Target, chloroplastic flavin mononucleotide hydrolase 1 from Arabidopsis thaliana: ASGSCCLGSSSGDEISRKRKLPILLFDVMDTIVRDPFYQDVPAFFGMPMKQLLECKHPMVWIEFEKGLIDEEELARNFFIDGRDFDLEGLKECMRSGYSYLDGMQELLQTLAADDFEIHAFTNYPIWYNIIEDKLKLSAYLSWTFCSCIAGKRKPDPEFYLEVVGHLGVEPCDCIFIDDRPTNVKCAIEIGMGGLCFENADSLAKDLSDLGINVSVPKL

Starting design, a 74-residue minibinder: VKVIVYVPRIFVQMFEYFLYMFIEDMAEEGKMKKSQVIVEFYLGPDEVRFEVTLPDEVEEDIREMVDEFNKERQ

Predicted starting complex, target first:
Amino acid sequence: ASGSCCLGSSSGDEISRKRKLPILLFDVMDTIVRDPFYQDVPAFFGMPMKQLLECKHPMVWIEFEKGLIDEEELARNFFIDGRDFDLEGLKECMRSGYSYLDGMQELLQTLAADDFEIHAFTNYPIWYNIIEDKLKLSAYLSWTFCSCIAGKRKPDPEFYLEVVGHLGVEPCDCIFIDDRPTNVKCAIEIGMGGLCFENADSLAKDLSDLGINVSVPKL
Amino acid sequence: VKVIVYVPRIFVQMFEYFLYMFIEDMAEEGKMKKSQVIVEFYLGPDEVRFEVTLPDEVEEDIREMVDEFNKERQ
Repeated sequence: ASGSCCLGSSSGDEISRKRKLPILLFDVMDTIVRDPFYQDVPAFFGMPMKQLLECKHPMVWIEFEKGLIDEEELARNFFIDGRDFDLEGLKECMRSGYSYLDGMQELLQTLAADDFEIHAFTNYPIWYNIIEDKLKLSAYLSWTFCSCIAGKRKPDPEFYLEVVGHLGVEPCDCIFIDDRPTNVKCAIEIGMGGLCFENADSLAKDLSDLGINVSVPKL
Repeated sequence: VKVIVYVPRIFVQMFEYFLYMFIEDMAEEGKMKKSQVIVEFYLGPDEVRFEVTLPDEVEEDIREMVDEFNKERQ
């Protein structure tokens, strides 16, 4: 019998099963990072937000967030009347406005130091690269689930299903943190844990109530 | 009063901002307290059904905001 079989030689299966749970899914804008859209962008254009919303195409930012258009198409279609504007100036306005929300860098650092697996789960266009360049979120998380790459936006349930499918986990293995209650409710309906973000202090308490130690020494 | 608004999922973020501004404005004007507002929502396949409960004193104000929101999406 030339077929010498490797029976009785087995190993390694149990080693591949050690993954720290829960997996943490974070919204970015107004959860980790200040969103410049609400104050800085109206100031850049010299008009209040209500007027800006009247002048702007209702779909153009949504299409940009889904990766359906590039930034040149964004610029051409941003205003209903087709007026030109300084696109590079707007991008610098955005870059200047990105900052960590109070306490969030420290909280993320603590979670990452405790080996939690952390992913961004965000509605944002290719300009997430400007955020990464300035703030280096990748020191703490992976930019895994961005709407402009997935072609889907929260709270579309197909986006949430893509997340758990990509990670290869059950929904209950994930906790999703987002400042928007509708996004959080969609996660909960899919079977994820969900926390509605208010600030870093309340998030730390919420996580601690779930058994996730986030006590951060201030020294 | 309870006001029901059906919002396509793609516009939920915009509606949430309109509602936030409305609540801030009414509280600043003294027409209601923020604690008097109850916001409930129910996720449908294509739309979110918002049910906003607030004092009768602001009924006309909230309906004006909803009409303005609907015009902005056209």

One side of the target site offers nonpolar surface at F37, Y38, M49, L53, P58, M59 and I62, with charged K50 and E54 alongside. The other includes loop residues R153, P155 and R180 and a helix bearing P181, T182, K185, C186 and E189. All structures and binding effects here are computed, not measured. Mutations are always in the binder, and each mutant is built on and compared with the running best, initially the starting design.

Problem 1. Binder Y17, in helix 1, rests against target Y38. Is Y17→Q predicted to weaken or strengthen the grip?

Solution. It strengthens the predicted grip and becomes the running best. Glutamine still meets Y38, and the backbone of binder Q13 gains a hydrogen bond to target R180. A smaller side chain may let the helix settle better.

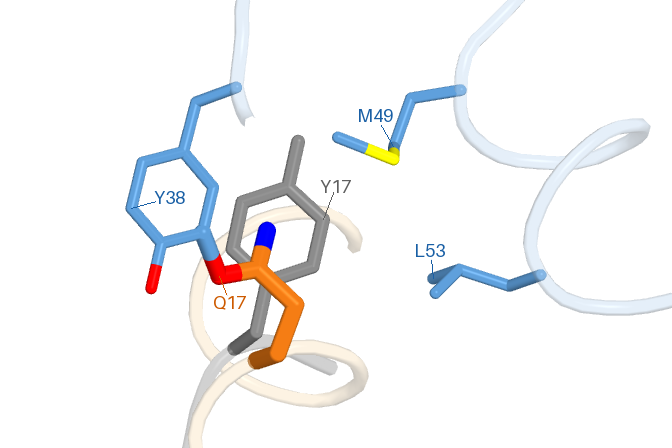
Y17→Q beside target Y38, M49 and L53, with the old side chain gray, the new one orange and target residues blue. Throughout, dashed lines are the polar contacts of just the one model drawn; the text counts only contacts that most of the models share.

Problem 2. Binder F50, in strand 3, lies against target T182. Does F50→H improve the predicted affinity?

Solution. No, it drops, so F50 stays. Histidine only grazes T182, and binder F11 and F18 lose contact with target I62 and L53, respectively. The more polar ring probably covers threonine's methyl group less well.

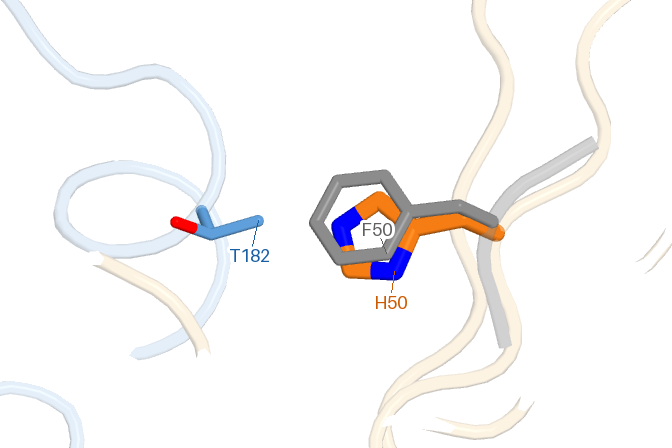
F50→H beside target T182.

Problem 3. Binder F18, in helix 1, contacts target L53. Choose one label for F18→W: beneficial, detrimental or neutral.

Solution. Neutral in the prediction, so F18 stays. Tryptophan hardly reaches L53, suggesting that its extra bulk adds no useful packing.

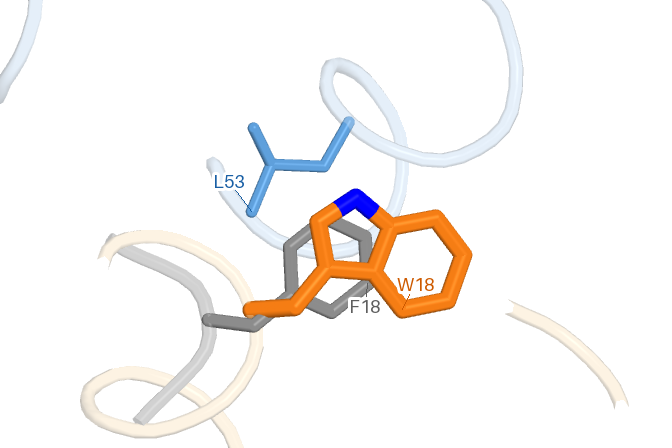
F18→W beside target L53.

Problem 4. Binder L43, in strand 2, sits against target K185, C186 and E189. Could you advise whether L43→F weakens or strengthens the grip?

Solution. Neither: the modelled grip is essentially unchanged, and L43 stays. Phenylalanine keeps those partners and adds target P155 and T182, so leucine apparently supplies enough nonpolar surface already.

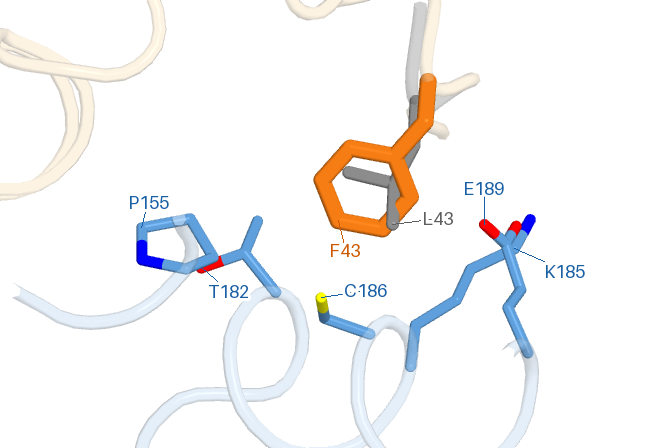
L43→F beside target P155, T182, K185, C186 and E189.

Problem 5. Binder F41, in strand 2, covers target P181, T182 and K185, with a backbone hydrogen bond to K185. Binder F50 also meets T182. Does F41→A/F50→H improve affinity?

Solution. No, predicted affinity falls steeply, and the mutant is dropped. It cannot be placed reliably on the target. F50→H alone costs less, which suggests that removing the F41 ring adds to the damage.

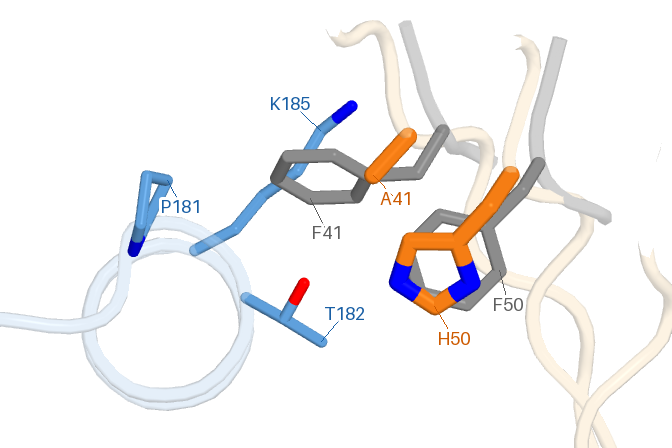
F41→A/F50→H with target P181, T182 and K185.

Problem 6. Binder V12, in helix 1, touches target T182, while E72 in binder helix 2 skims target L53, E54 and P58. Is V12→H/E72→K beneficial, detrimental or neutral?

Solution. Detrimental, as computed, and neither is kept. K72 forms a salt bridge with E54, but H12 has no stable partner, and the binder shifts, losing loop contacts with target P155, R153 and M59. Losing valine's packing may outweigh the bridge, though neither mutation is tested alone.

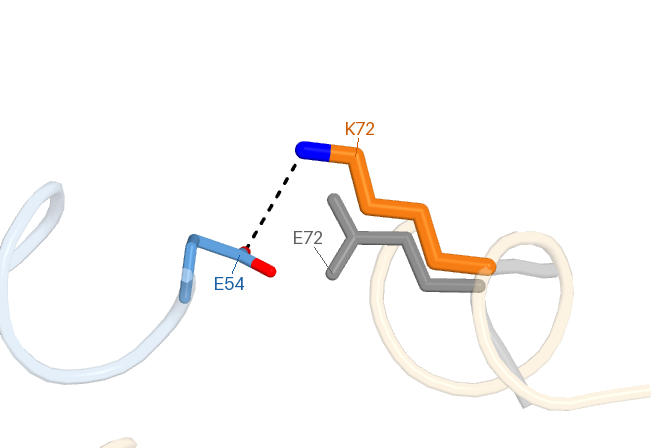
E72→K beside target E54, with the old binder laid onto the new pose.

Problem 7. Binder Q17 meets target Y38, and binder L43 meets target K185, C186 and E189. Does Q17→Y/L43→D weaken or strengthen the grip?

Solution. It greatly weakens the predicted grip and is discarded. In a different pose, Y17 touches target Y38, M49 and L53, while D43 holds nothing steadily. The pair undoes an earlier gain, and aspartate probably suffers near the negative E189.

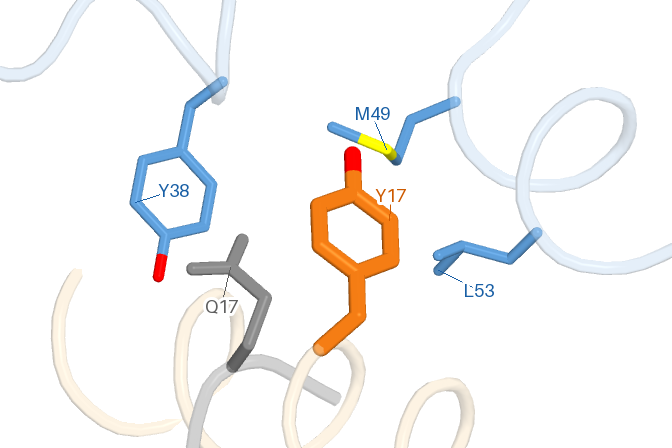
Q17→Y beside target Y38, M49 and L53.

Problem 8. Binder F41 spans target P181, T182 and K185. Could you tell me whether F41→Q improves affinity?

Solution. No, computed affinity drops sharply, so F41 stays. Glutamine touches and hydrogen-bonds to T182, but the binder moves and its loop loses contacts with target P155, R153 and M59. A hydrogen bond seems a poor substitute for the broad aromatic face.

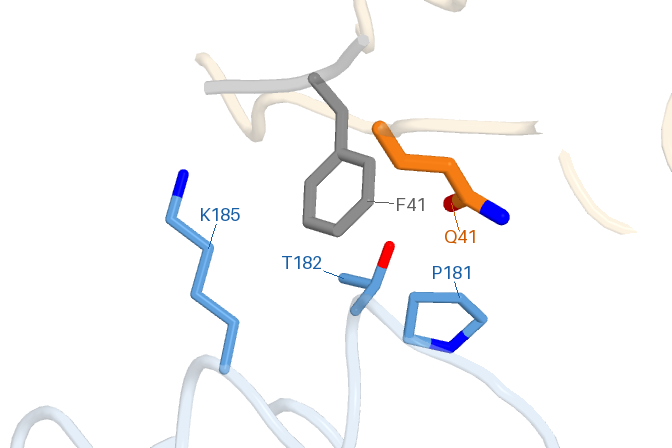
F41→Q beside target P181, T182 and K185.

Problem 9. Binder loop residue F11 contacts target M59 and I62, while binder L43 and F50 lie along the target helix from T182 to E189. Choose a label for F11→V/L43→H/F50→N: beneficial, detrimental or neutral.

Solution. Strongly detrimental in the prediction, and not kept. No reliable pose emerges. Shrinking or polarizing three hydrophobic side chains probably removes too much packing, but their shares cannot be separated.

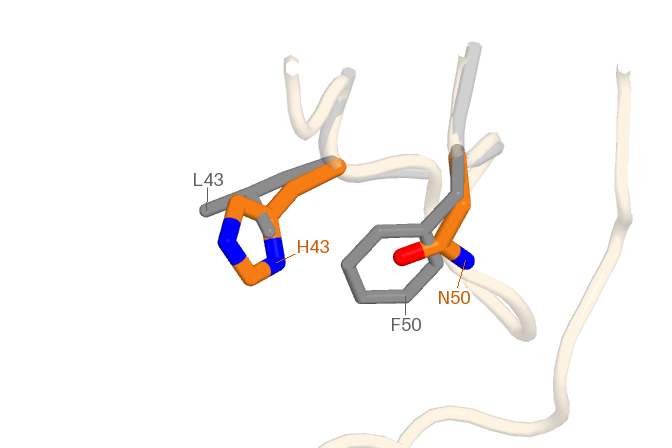
L43→H/F50→N, with the old binder laid onto the new pose and no target residue close enough to draw.

Problem 10. Binder loop residue R9 hydrogen-bonds to the backbone of target P155. Binder M21, in helix 1, meets target M49, K50 and L53, and D61 in binder helix 2 has no regular partner. Does R9→Y/M21→V/D61→E weaken or strengthen the grip?

Solution. It greatly strengthens the predicted grip and becomes the running best. Y9 rests on P155, V21 keeps methionine's partners, and E61 remains unengaged. Binder Y20 now touches target Y38, and binder E68 touches target E54. Compact valine may seat the helix better, but no single mutation can be credited.

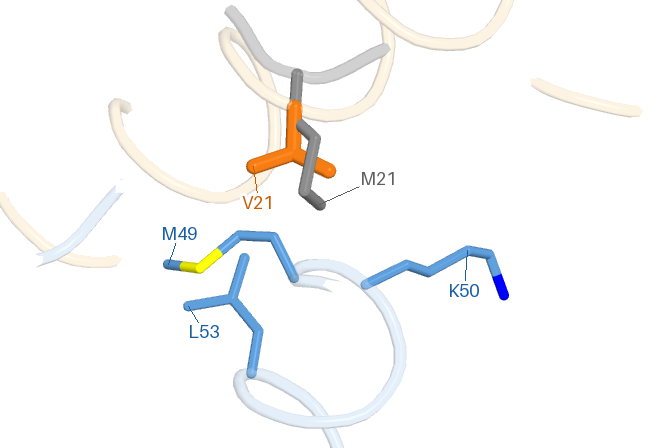
M21→V beside target M49, K50 and L53.

Problem 11. Binder E68 and E72, in helix 2, both touch target E54. Does E68→K/E72→L improve affinity?

Solution. Yes, predicted affinity improves slightly, and both are carried forward. Both new residues lie against E54 without a salt bridge, so relief of like-charge repulsion is a plausible reason.

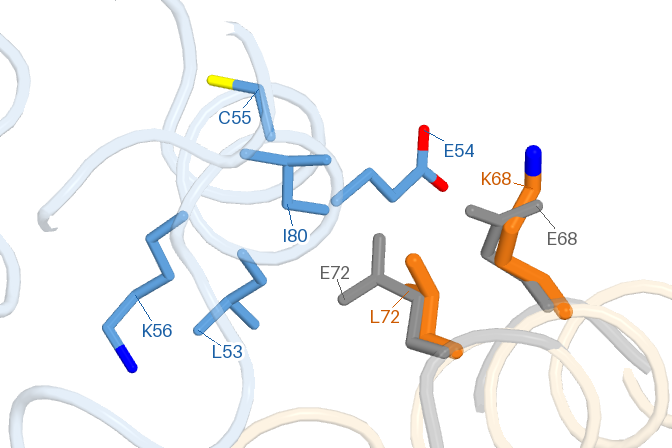
E68→K/E72→L beside target L53, E54, C55, K56 and I80.

Problem 12. Binder Y20, in helix 1, leans on target Y38, and binder L43 on target K185, C186 and E189. Is Y20→I/L43→N beneficial, detrimental or neutral?

Solution. Detrimental, as modelled, so the running best stands. I20 makes no lasting contact, and N43 retains only K185. Lost packing at either position could be responsible.

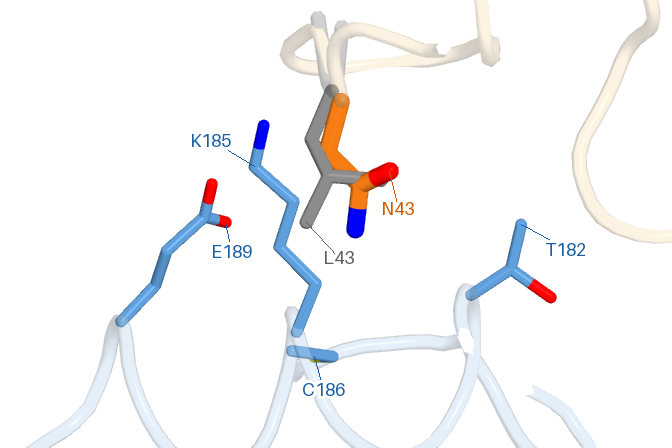
L43→N beside target T182, K185, C186 and E189.

Problem 13. Binder Q17 now contacts target F37, Y38 and L53. Does Q17→L weaken or strengthen the grip?

Solution. Neither: the predicted grip is about the same, and Q17 stays. Leucine keeps F37 and L53. Binder D25 gains a salt bridge to target K50, but contacts with target M59, I62 and R153 are lost elsewhere, perhaps cancelling the gain.

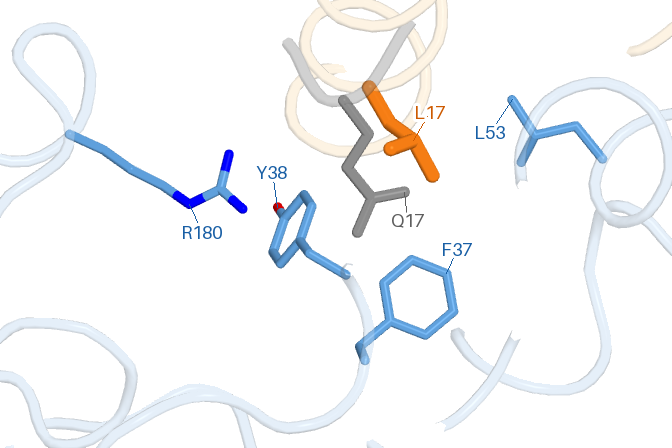
Q17→L beside target F37, Y38, L53 and R180.

Problem 14. Binder Q17 meets target F37, Y38 and L53, and binder L72 meets target E54. Does Q17→I/L72→M improve affinity?

Solution. No, computed affinity is steady, and neither is kept. Both replacements retain the old partners, suggesting some tolerance for side chains of similar size.

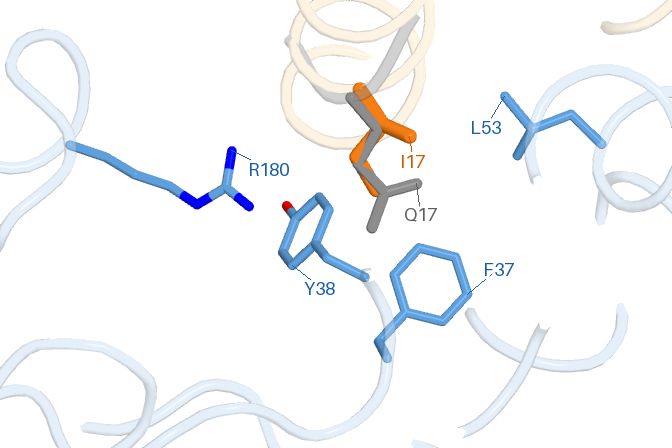
Q17→I beside target F37, Y38, L53 and R180.

Problem 15. Binder Q17 and Y20 share target Y38 as a partner. Choose a label for Q17→L/Y20→F: beneficial, detrimental or neutral.

Solution. Detrimental in the prediction, and discarded. Both still reach Y38, but binder I10, F11 and K68 lose contacts. Since Q17→L alone is neutral, losing tyrosine's hydroxyl is the likely cost, at least alongside L17. The local contacts do not show why.

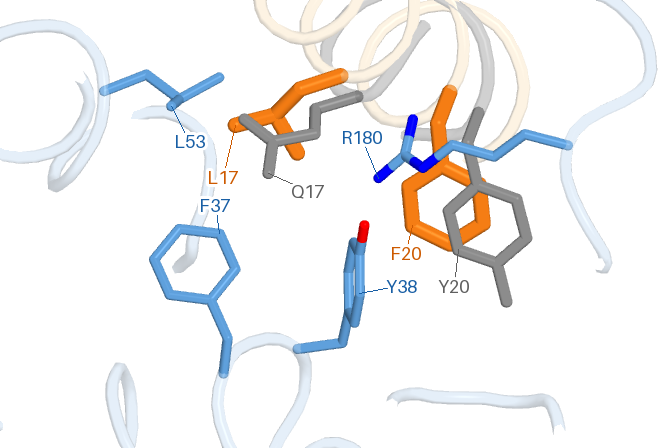
Q17→L/Y20→F beside target F37, Y38, L53 and R180.

Problem 16. Binder L43 lies across target K185, C186 and E189. Does L43→K weaken or strengthen the grip?

Solution. It weakens the modelled grip, so L43 stays. Lysine forms a salt bridge with E189 but gives up K185 and C186. Nonpolar coverage appears to be worth more here than a charge pair.

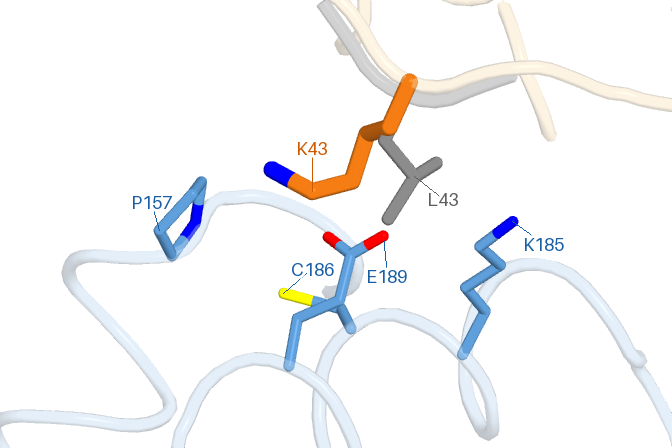
L43→K beside target P157, K185, C186 and E189.

Problem 17. Binder Y9 rests on target P155, and binder Y20 on target Y38. Does Y9→R/Y20→E improve affinity?

Solution. Yes, predicted affinity rises slightly, and both are kept. R9 hydrogen-bonds to the P155 backbone and lies against target P155 and P157. E20 only brushes Y38, but binder Q17 gains a hydrogen bond to it. These polar contacts may repay the lost ring packing, though neither mutation is isolated.

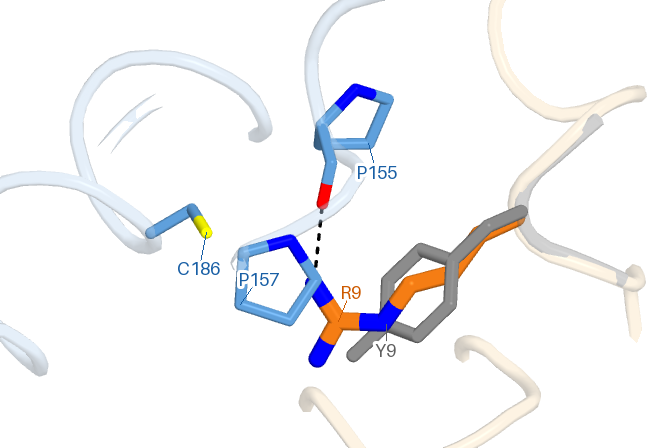
Y9→R beside target P155, P157 and C186.

This last mutant is the overall best and is predicted to bind far better than the start. Its net mutations are Y17→Q/Y20→E/M21→V/D61→E/E68→K/E72→L.

Final design: VKVIVYVPRIFVQMFEQFLEVFIEDMAEEGKMKKSQVIVEFYLGPDEVRFEVTLPDEVEEEIREMVDKFNKLRQ

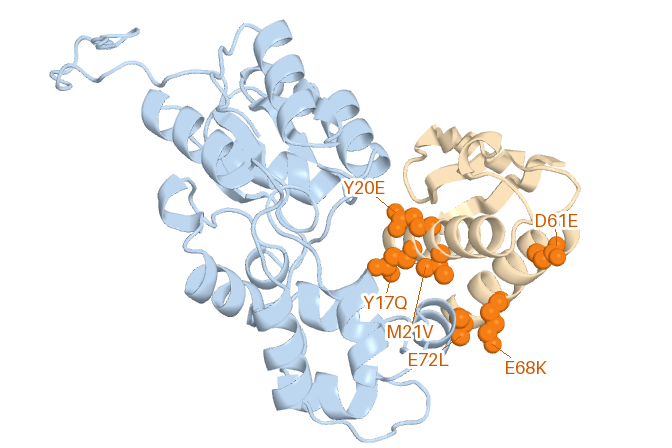
The final complex, with the target pale blue, the binder pale orange and side chains that differ from the start as orange spheres.

The predictions favor hydrophobic cover for the target helix from P181 to E189: phenylalanine at binder positions 41 and 50, and leucine or phenylalanine at 43. In the final model, binder V12 also covers target T182, binder E16 pairs with target R180, and binder I10 and F11 lie on target M59 and I62, although these are not tested individually.

Facing target Y38 and L53, a medium-sized residue is favored over tyrosine at binder position 17, and tryptophan offers nothing over binder F18. Binder V21, E20 and either arginine or tyrosine at 9 have support only from combined mutations, as do nonacidic residues at 68 and 72 beside target E54. Above all, the predictions favor avoiding small, polar or charged replacements at binder positions 41, 43 and 50, even when they offer a new hydrogen bond or salt bridge.